The surface this nanobody covers on the target, a YCII-related domain-containing protein, is a helical stretch beside a beta strand, with hydrophobic side chains set among charged ones. Structures and binding outcomes here all come from computation, not experiment.

Target sequence: MLFMLRFYDKPDTFALRQRLLPAHLAWLESRKQSIKLAGSLRAEPDGNPDGACWLVEAENFAGAERCYLDDPFWVEGMRERVEVRSLSKAFDGKVEV

Starting binder: EVQLVESGGGLVQPGGSLRLSCAASGYTGVFYMMGWYRQAPGKGREFVAAILVDGDPFYADSVKGRFTISRDNSKNTVYLQMNSLRAEDTAVYYCAARSRSGTGFHYWGQGTQVTVSS

A model of the two together, with the target as the first chain:
């Protein structure tokens, strides 16, 4: 099953984010089998990130909730909250982004 | 204001046991997920264990078989039974809670010290 995870970052965390970013990217690389897409979100394209959107393949909601628990951004408290939703594709075909 | 308060930390010899508790105040309802993280001196914080509202637990590999997480939803309280403690388990242990499935805030406690030393 596919799930969408929407992270909301705490305000004024850009410096923390940049310090953690190398570890976060290495962590994401090791999770490519389950985290199919991970991207940072911005209110403006050239602004600082304020959250993230992930597409996650998991067996159920519990698996989707497990997938971020040891992410450096999560464990260091940069994320204020997360939304988890099951996701159904509008079309059955593969999506390349 | 939501507050998470840890208790039960202390000094213990290798091979010993401790039971941590974390009580929540200022929250009406049942947390979807509660859990424990730890931070040893000079290291980053790491995941230890988490438990969902239905009792489904998750553990870091380093603690599987030695630690047991549990919760009492009527008290908004999470517990960590730590057995077969080792020097490497020495850390400040932080309680964490997430308010709802699907949408929720993540809260942190202030931490309790666990020291494993002879």
């Amino acid at each position: 099953m596919l799930f969408m995870l929407r992270f909301y970052d705490k305000p004024d965390t850009f410096a923390l984010r940049q310090r953690l970013l190398p570890a976060h990217l290495a962590w994401l690389e090791s999770r490519k089998q389950s985290i199919k897409l991970a991207g940072s979100l911005r209110a403006e394209p050239d602004g600082n990130p304020d959250g993230a959107c992930w597409l996650v393949e998991a067996e159920n909601f519990a698996g989707a909730e497990r997938c971020y628990l040891d992410d450096p951004f999560w464990v260091e408290g940069m994320r204020e909250r997360v939304e988890v939703r099951s996701l159904s594709k509008a079309f059955d075909g593969k999506v390349e982004v | 204001e939501v507050q998470l308060v840890e208790s039960g930390g202390g000094l213990v010899q290798p091979g010993g046991s401790l039971r941590l508790s974390c009580a929540a105040s200022g929250y009406t309802g049942v947390f979807y997920m509660m859990g424990w993280y730890r931070q040893a001196p000079g290291k980053g914080r790491e995941f230890v264990a988490a438990i969902l509202v239905d009792g489904d637990p998750f553990y870091a590999d380093s603690v599987k078989g030695r630690f047991t997480i549990s919760r009492d939803n009527s008290k908004n309280t999470v517990y960590l039974q730590m057995n077969s403690l080792r020097a490497e388990d020495t850390a400040v242990y932080y309680c964490a809670a997430r308010s709802r499935s699907g949408t929720g805030f993540h809260y942190w406690g202030q931490g309790t010290q666990v020291t494993v030393s002879s």

Numbering runs sequentially along each chain, not by an antibody scheme. At the start, binder Y32 and M33 in CDR1 and L52 and F58 in CDR2 lie against the target's helical face, among A62, E65, R66 and L69. Framework residues cover target L69, W74 and V75, while CDR3 follows the strand from target E80 to R85. Each step makes substitutions in the baseline, the best binder so far.

The Y32->V, D56->F, F58->W variant is predicted to bind far less well than the baseline. No reliable placement emerges. Binder Y32 had rested on target E65 and F58 on A62, R66 and L69, with D56 grazing A62. Two bulkier CDR2 side chains may crowd the helix, but no substitution can be singled out.

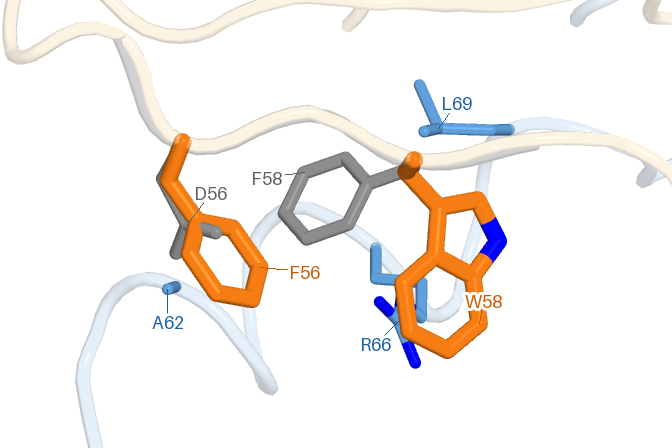
F58->W and D56->F laid onto the earlier pose by target A62, R66 and L69, with old side chains gray, new ones orange and target residues blue. Each close-up shows one of several predicted models, with close polar atoms joined by dashes; the text goes by what most predictions agree on, which may be fewer bonds.

With D56->S, F58->Q and G102->E in the sequence, predicted affinity is far lower. The docking is again uncertain. Glutamine replaces a ring suited to target L69, and glutamate restricts a CDR3 glycine whose backbone bonded to target V84 and R85. Either could contribute.

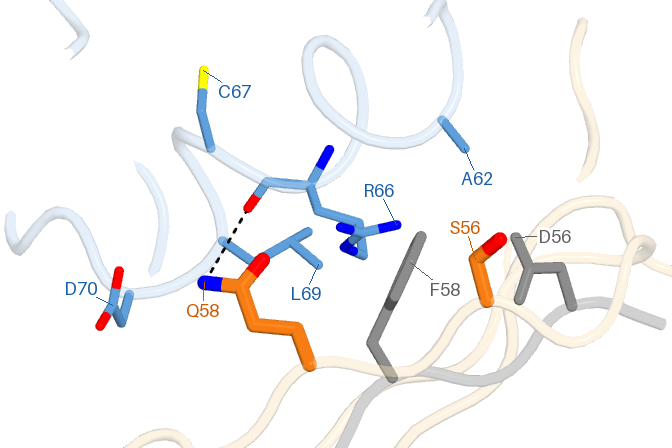
F58->Q and D56->S near target A62, R66 and L69.

Consider Y32->R, G102->R and T103->I: computed affinity is lowered. Isoleucine lacks the hydroxyl of binder T103, which hydrogen-bonded to target R85, and R102 adds positive charge near that arginine. Without a dependable pose, these are only possible causes.

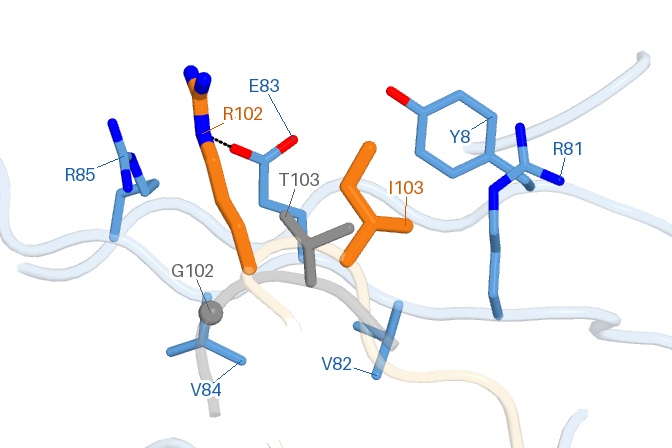
T103->I and G102->R along target R81 to R85.

For A50->M, D56->R and T103->D, modelled binding deteriorates sharply. The binder finds no settled position. Its CDR2 residues A50 and D56 had only brushed target L69 and A62, so longer side chains may lack room, and D103 could be repelled by target E83.

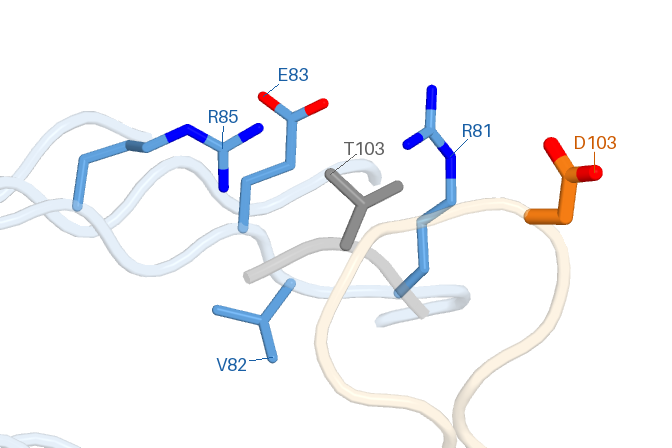
T103->D laid onto the earlier pose beside target R81, V82, E83 and R85.

Given Y32->F, D56->G and R98->K, the binder underperforms the baseline in prediction. Binder F32 still lies on target E65, and G56 skims R66. In CDR3, K98 keeps the salt bridge to target E65 and bonds to Y68, but gives up arginine's contacts with V82. Binder G104 also loses its backbone bond to that valine, suggesting a looser hold on the strand.

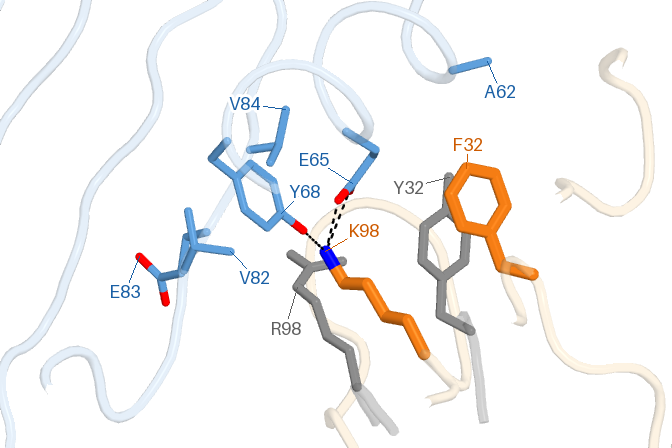
R98->K and Y32->F with target E65, Y68 and V82.

The Y32->R, F58->L, G104->P variant also falls short of the baseline in computed binding. Binder R32 forms a salt bridge with target E65, but L58 no longer reaches A62. Proline has no amide hydrogen, and the bond from binder position 104 to target V82 disappears. The pose shifts, costing framework Y37 its hold on target W74.

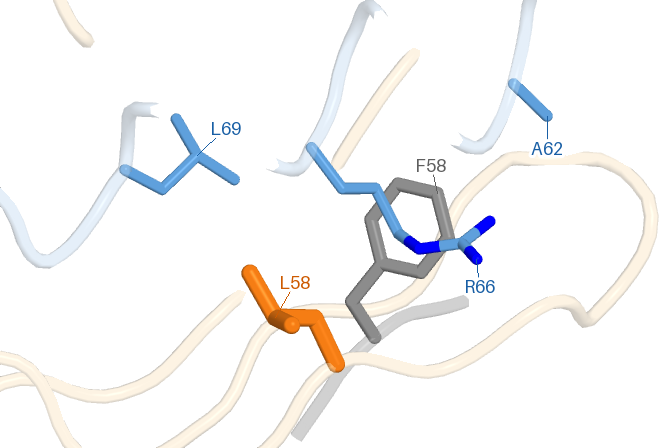
F58->L against target A62, R66 and L69.

Once Y32->R, F105->R and H106->Q are in place, predicted affinity is much higher. Binder R32 turns simple contact with target E65 into a salt bridge. In CDR3, R105 lies only lightly on target E80 and R81, where phenylalanine had packed, and Q106 preserves both the packing on W74 and the backbone bond to E80. The charge pair is a plausible contributor, though R32 also appeared in two poorer variants and is never tested alone. All three substitutions enter the baseline.

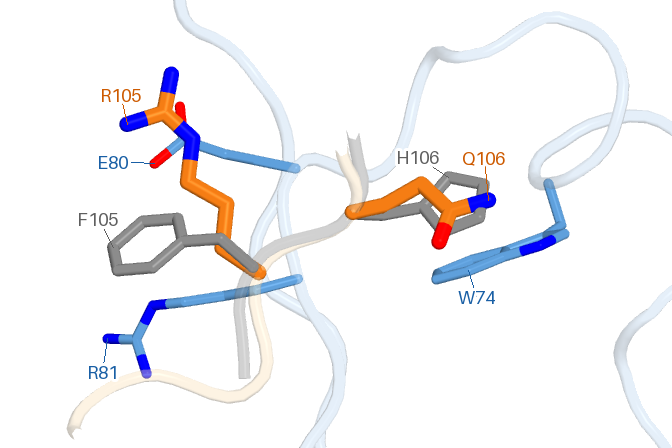
H106->Q and F105->R beside target W74, E80 and R81.

Take M33->W alone: modelled affinity is lowered. Methionine lay on target E65 and L69, whereas tryptophan bonds to Y68 and covers L69 and W74. Its bulk seems to displace its neighbors, since binder R32 loses its salt bridge and Y37 loses contact with target W74.

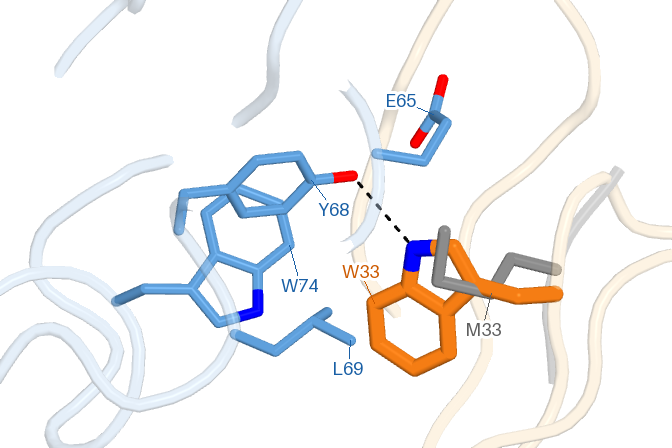
M33->W among target E65, Y68, L69 and W74.

With M33->H, predicted binding persists about unchanged. Histidine also bonds to target Y68 and touches L69. Binder Y37 stops packing on target W74 but keeps its hydrogen bond there, and the R32 salt bridge survives, so the smaller ring appears easier to accommodate. The baseline keeps methionine.

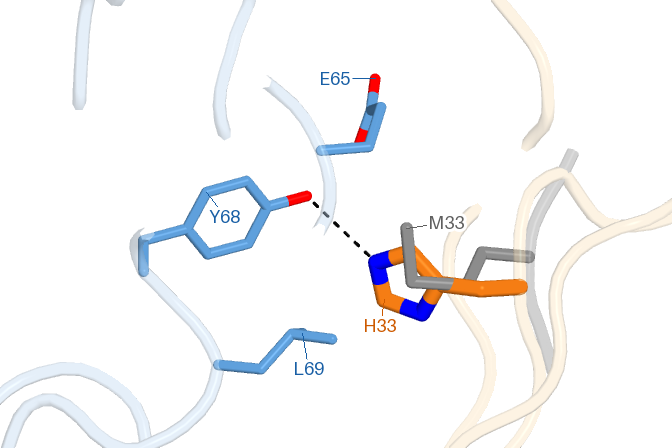
M33->H with target E65, Y68 and L69.

Carrying G104->L, the binder is expected to perform far below the baseline. It no longer docks convincingly. Glycine paired backbone to backbone with target V82, and that close approach probably leaves little room for a side chain.

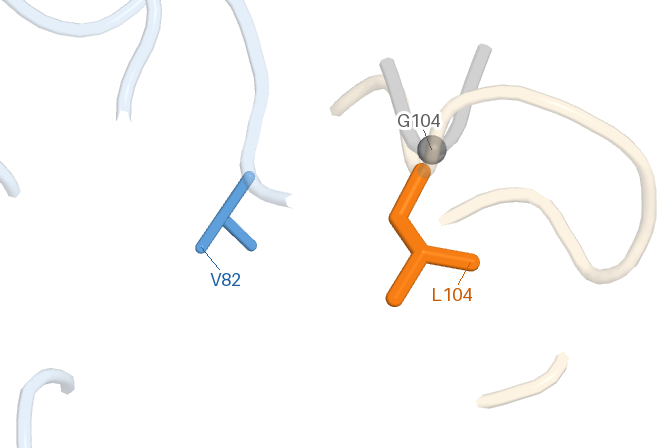
G104->L beside target V82.

The R32->Y, R105->W, Q106->Y variant trails the baseline badly in predicted binding. Binder Y32 reduces the salt bridge with target E65 to packing, and W105 makes no lasting contact. Y106 reaches target Y68 and stays on W74, but the backbone bonds from binder 106 to target E80 and from G104 to V82 both go.

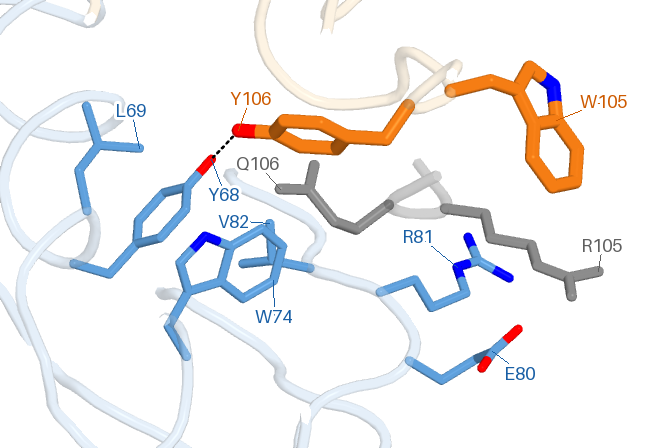
Q106->Y and R105->W near target Y68, W74, E80 and R81.

Once R98->G, T103->R and R105->K are introduced, computed affinity is far lower. The complex cannot be placed with confidence. Binder T103 and R105 had touched the strand only lightly, while R98 linked target E65, Y68 and V82. Removing that side chain is the likeliest cause, though it is not isolated.

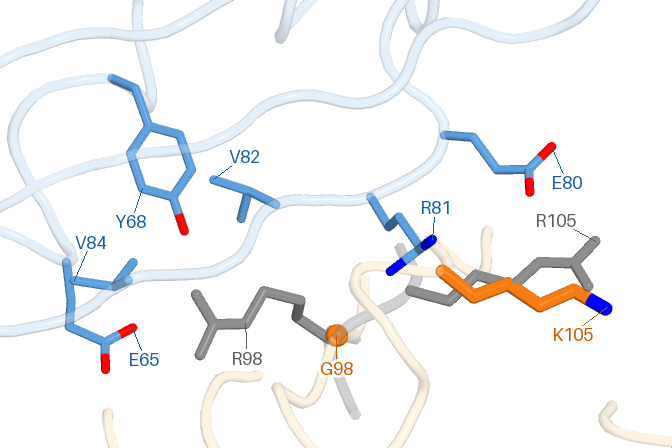
R98->G and R105->K laid onto the earlier pose near target E65, Y68, R81 and V82.

Consider G104->P by itself: predicted affinity drops steeply. No trustworthy pose remains. Proline restricts the backbone and cannot donate a hydrogen bond to target V82. Together with the leucine result, this suggests the position needs glycine's small size and free backbone.

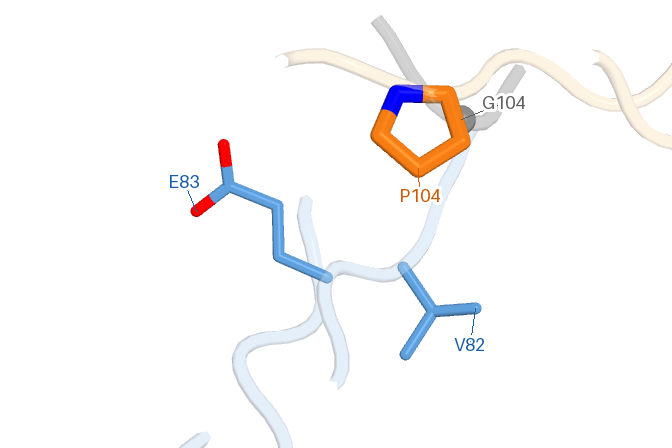
G104->P beside target V82 and E83.

For Q106->Y alone, modelled binding deteriorates greatly. Tyrosine keeps contact with target W74 and adds packing and a hydrogen bond on Y68, yet the backbone bond to E80 is lost, as it was in the earlier Y106 variant. The ring may draw CDR3 out of its pairing with the strand.

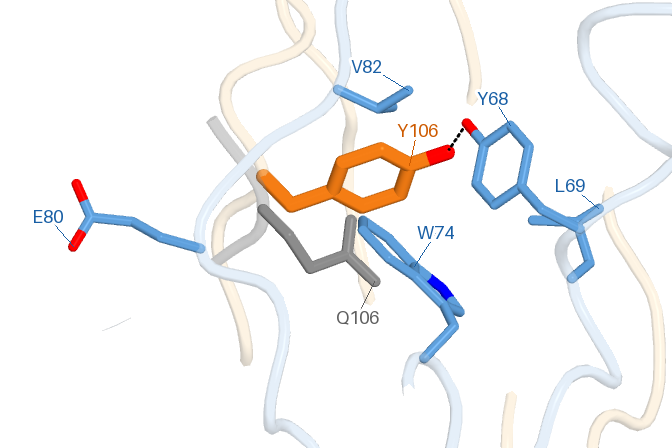
Q106->Y among target Y68, W74 and E80.

With D56->E, the binder far outperforms the baseline in prediction. Glutamate merely grazes target A62, as aspartate did, so its own contacts do not explain the gain. Elsewhere, the backbone of binder Y59 bonds to target R66, R98 packs on W74 and W108 regains V75, which may reflect better seating overall. E56 joins the baseline.

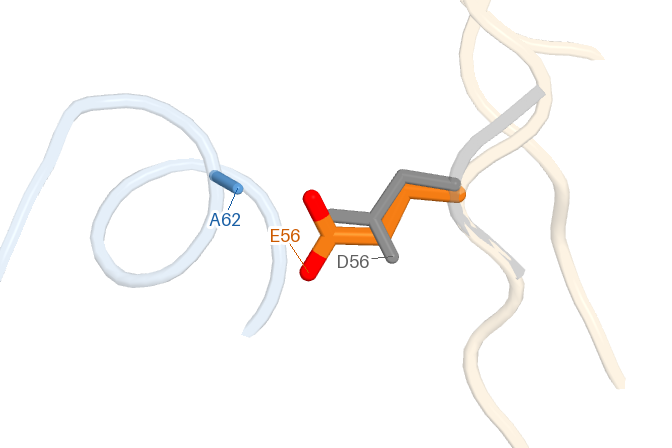
D56->E near target A62.

The R32->K, F58->A, S101->T variant is computed to bind much less well than the baseline. Binder K32 loses the salt bridge to target E65, and A58 keeps R66 but leaves A62 and L69. In CDR3, T101 stays peripheral, like serine. The bond from binder Y59 to target R66 also goes, so the helix appears less firmly held.

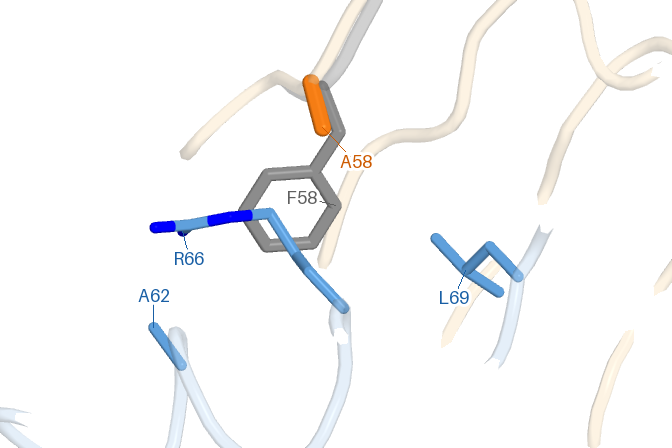
F58->A facing target A62, R66 and L69.

With F58->L, G102->K and R105->I in the sequence, expected affinity is far lower. Binder L58 touches only target R66, K102 skims the strand, and I105 rests on R81 as arginine did. Binder E56 gains a salt bridge to target R66, but Y59 loses its bond there and R98 leaves V82. Reduced cover of the helix may be part of the cost.

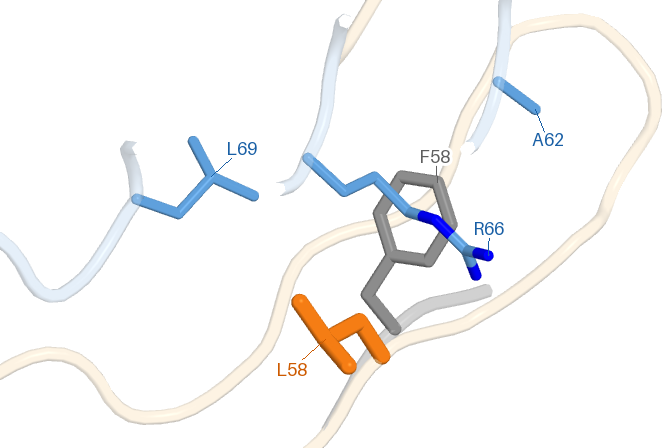
F58->L by target A62, R66 and L69.

Take F58->Y, R98->K and S101->G: modelled affinity is greatly lowered. Binder Y58 holds target R66 and L69 but not A62, K98 keeps arginine's partners except W74, and G101 loses its light touch on the strand. Again binder E56 pairs with target R66 while the Y59 bond vanishes. The substitutions' separate effects are unresolved.

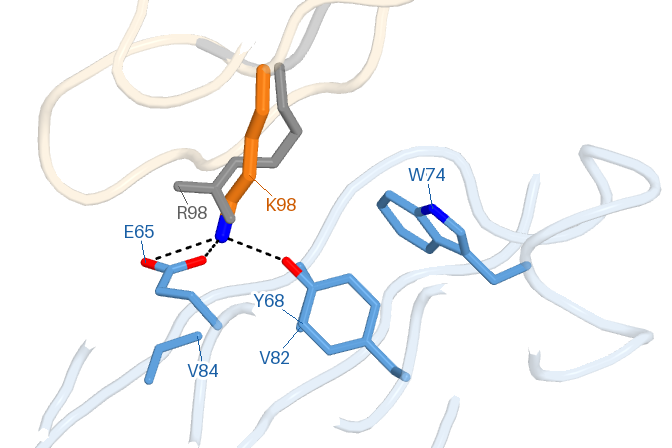
R98->K among target E65, Y68, W74 and V82.

The best design overall carries Y32->R, D56->E, F105->R and H106->Q. It is predicted to bind far better than the start, with a confidently modelled interface.

Final binder: EVQLVESGGGLVQPGGSLRLSCAASGYTGVFRMMGWYRQAPGKGREFVAAILVDGEPFYADSVKGRFTISRDNSKNTVYLQMNSLRAEDTAVYYCAARSRSGTGRQYWGQGTQVTVSS

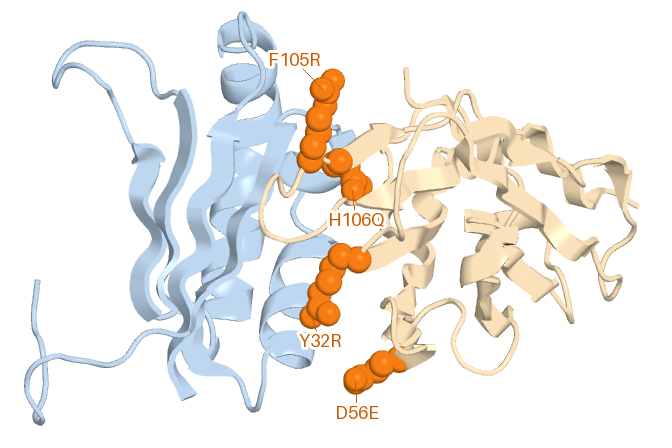
The whole final complex, target pale blue and binder pale orange, with side chains that differ from the start as orange spheres.

On the helical face, the predictions favor arginines at binder 32 and 98, both pairing with target E65, with R98 also reaching Y68, W74 and V82. They favor phenylalanine at binder 58 across target A62, R66 and L69, although every replacement there came with other substitutions. Binder 56 does better with glutamate than aspartate, and 33 accepts methionine or histidine. Framework Y37, R45, F47 and W108, never varied, cover the patch around target L69, W74 and V75.

Along the strand, the predictions favor intact backbone pairing, with glycine at binder 104 against target V82 and glutamine at 106 against E80, flanking the R105 that arrived with it. The clearest things to avoid are leucine or proline at 104, tyrosine at 106 and tryptophan at 33. In these models, extra side-chain contacts do not make up for disturbing the backbone bonds or the charge pairs at target E65.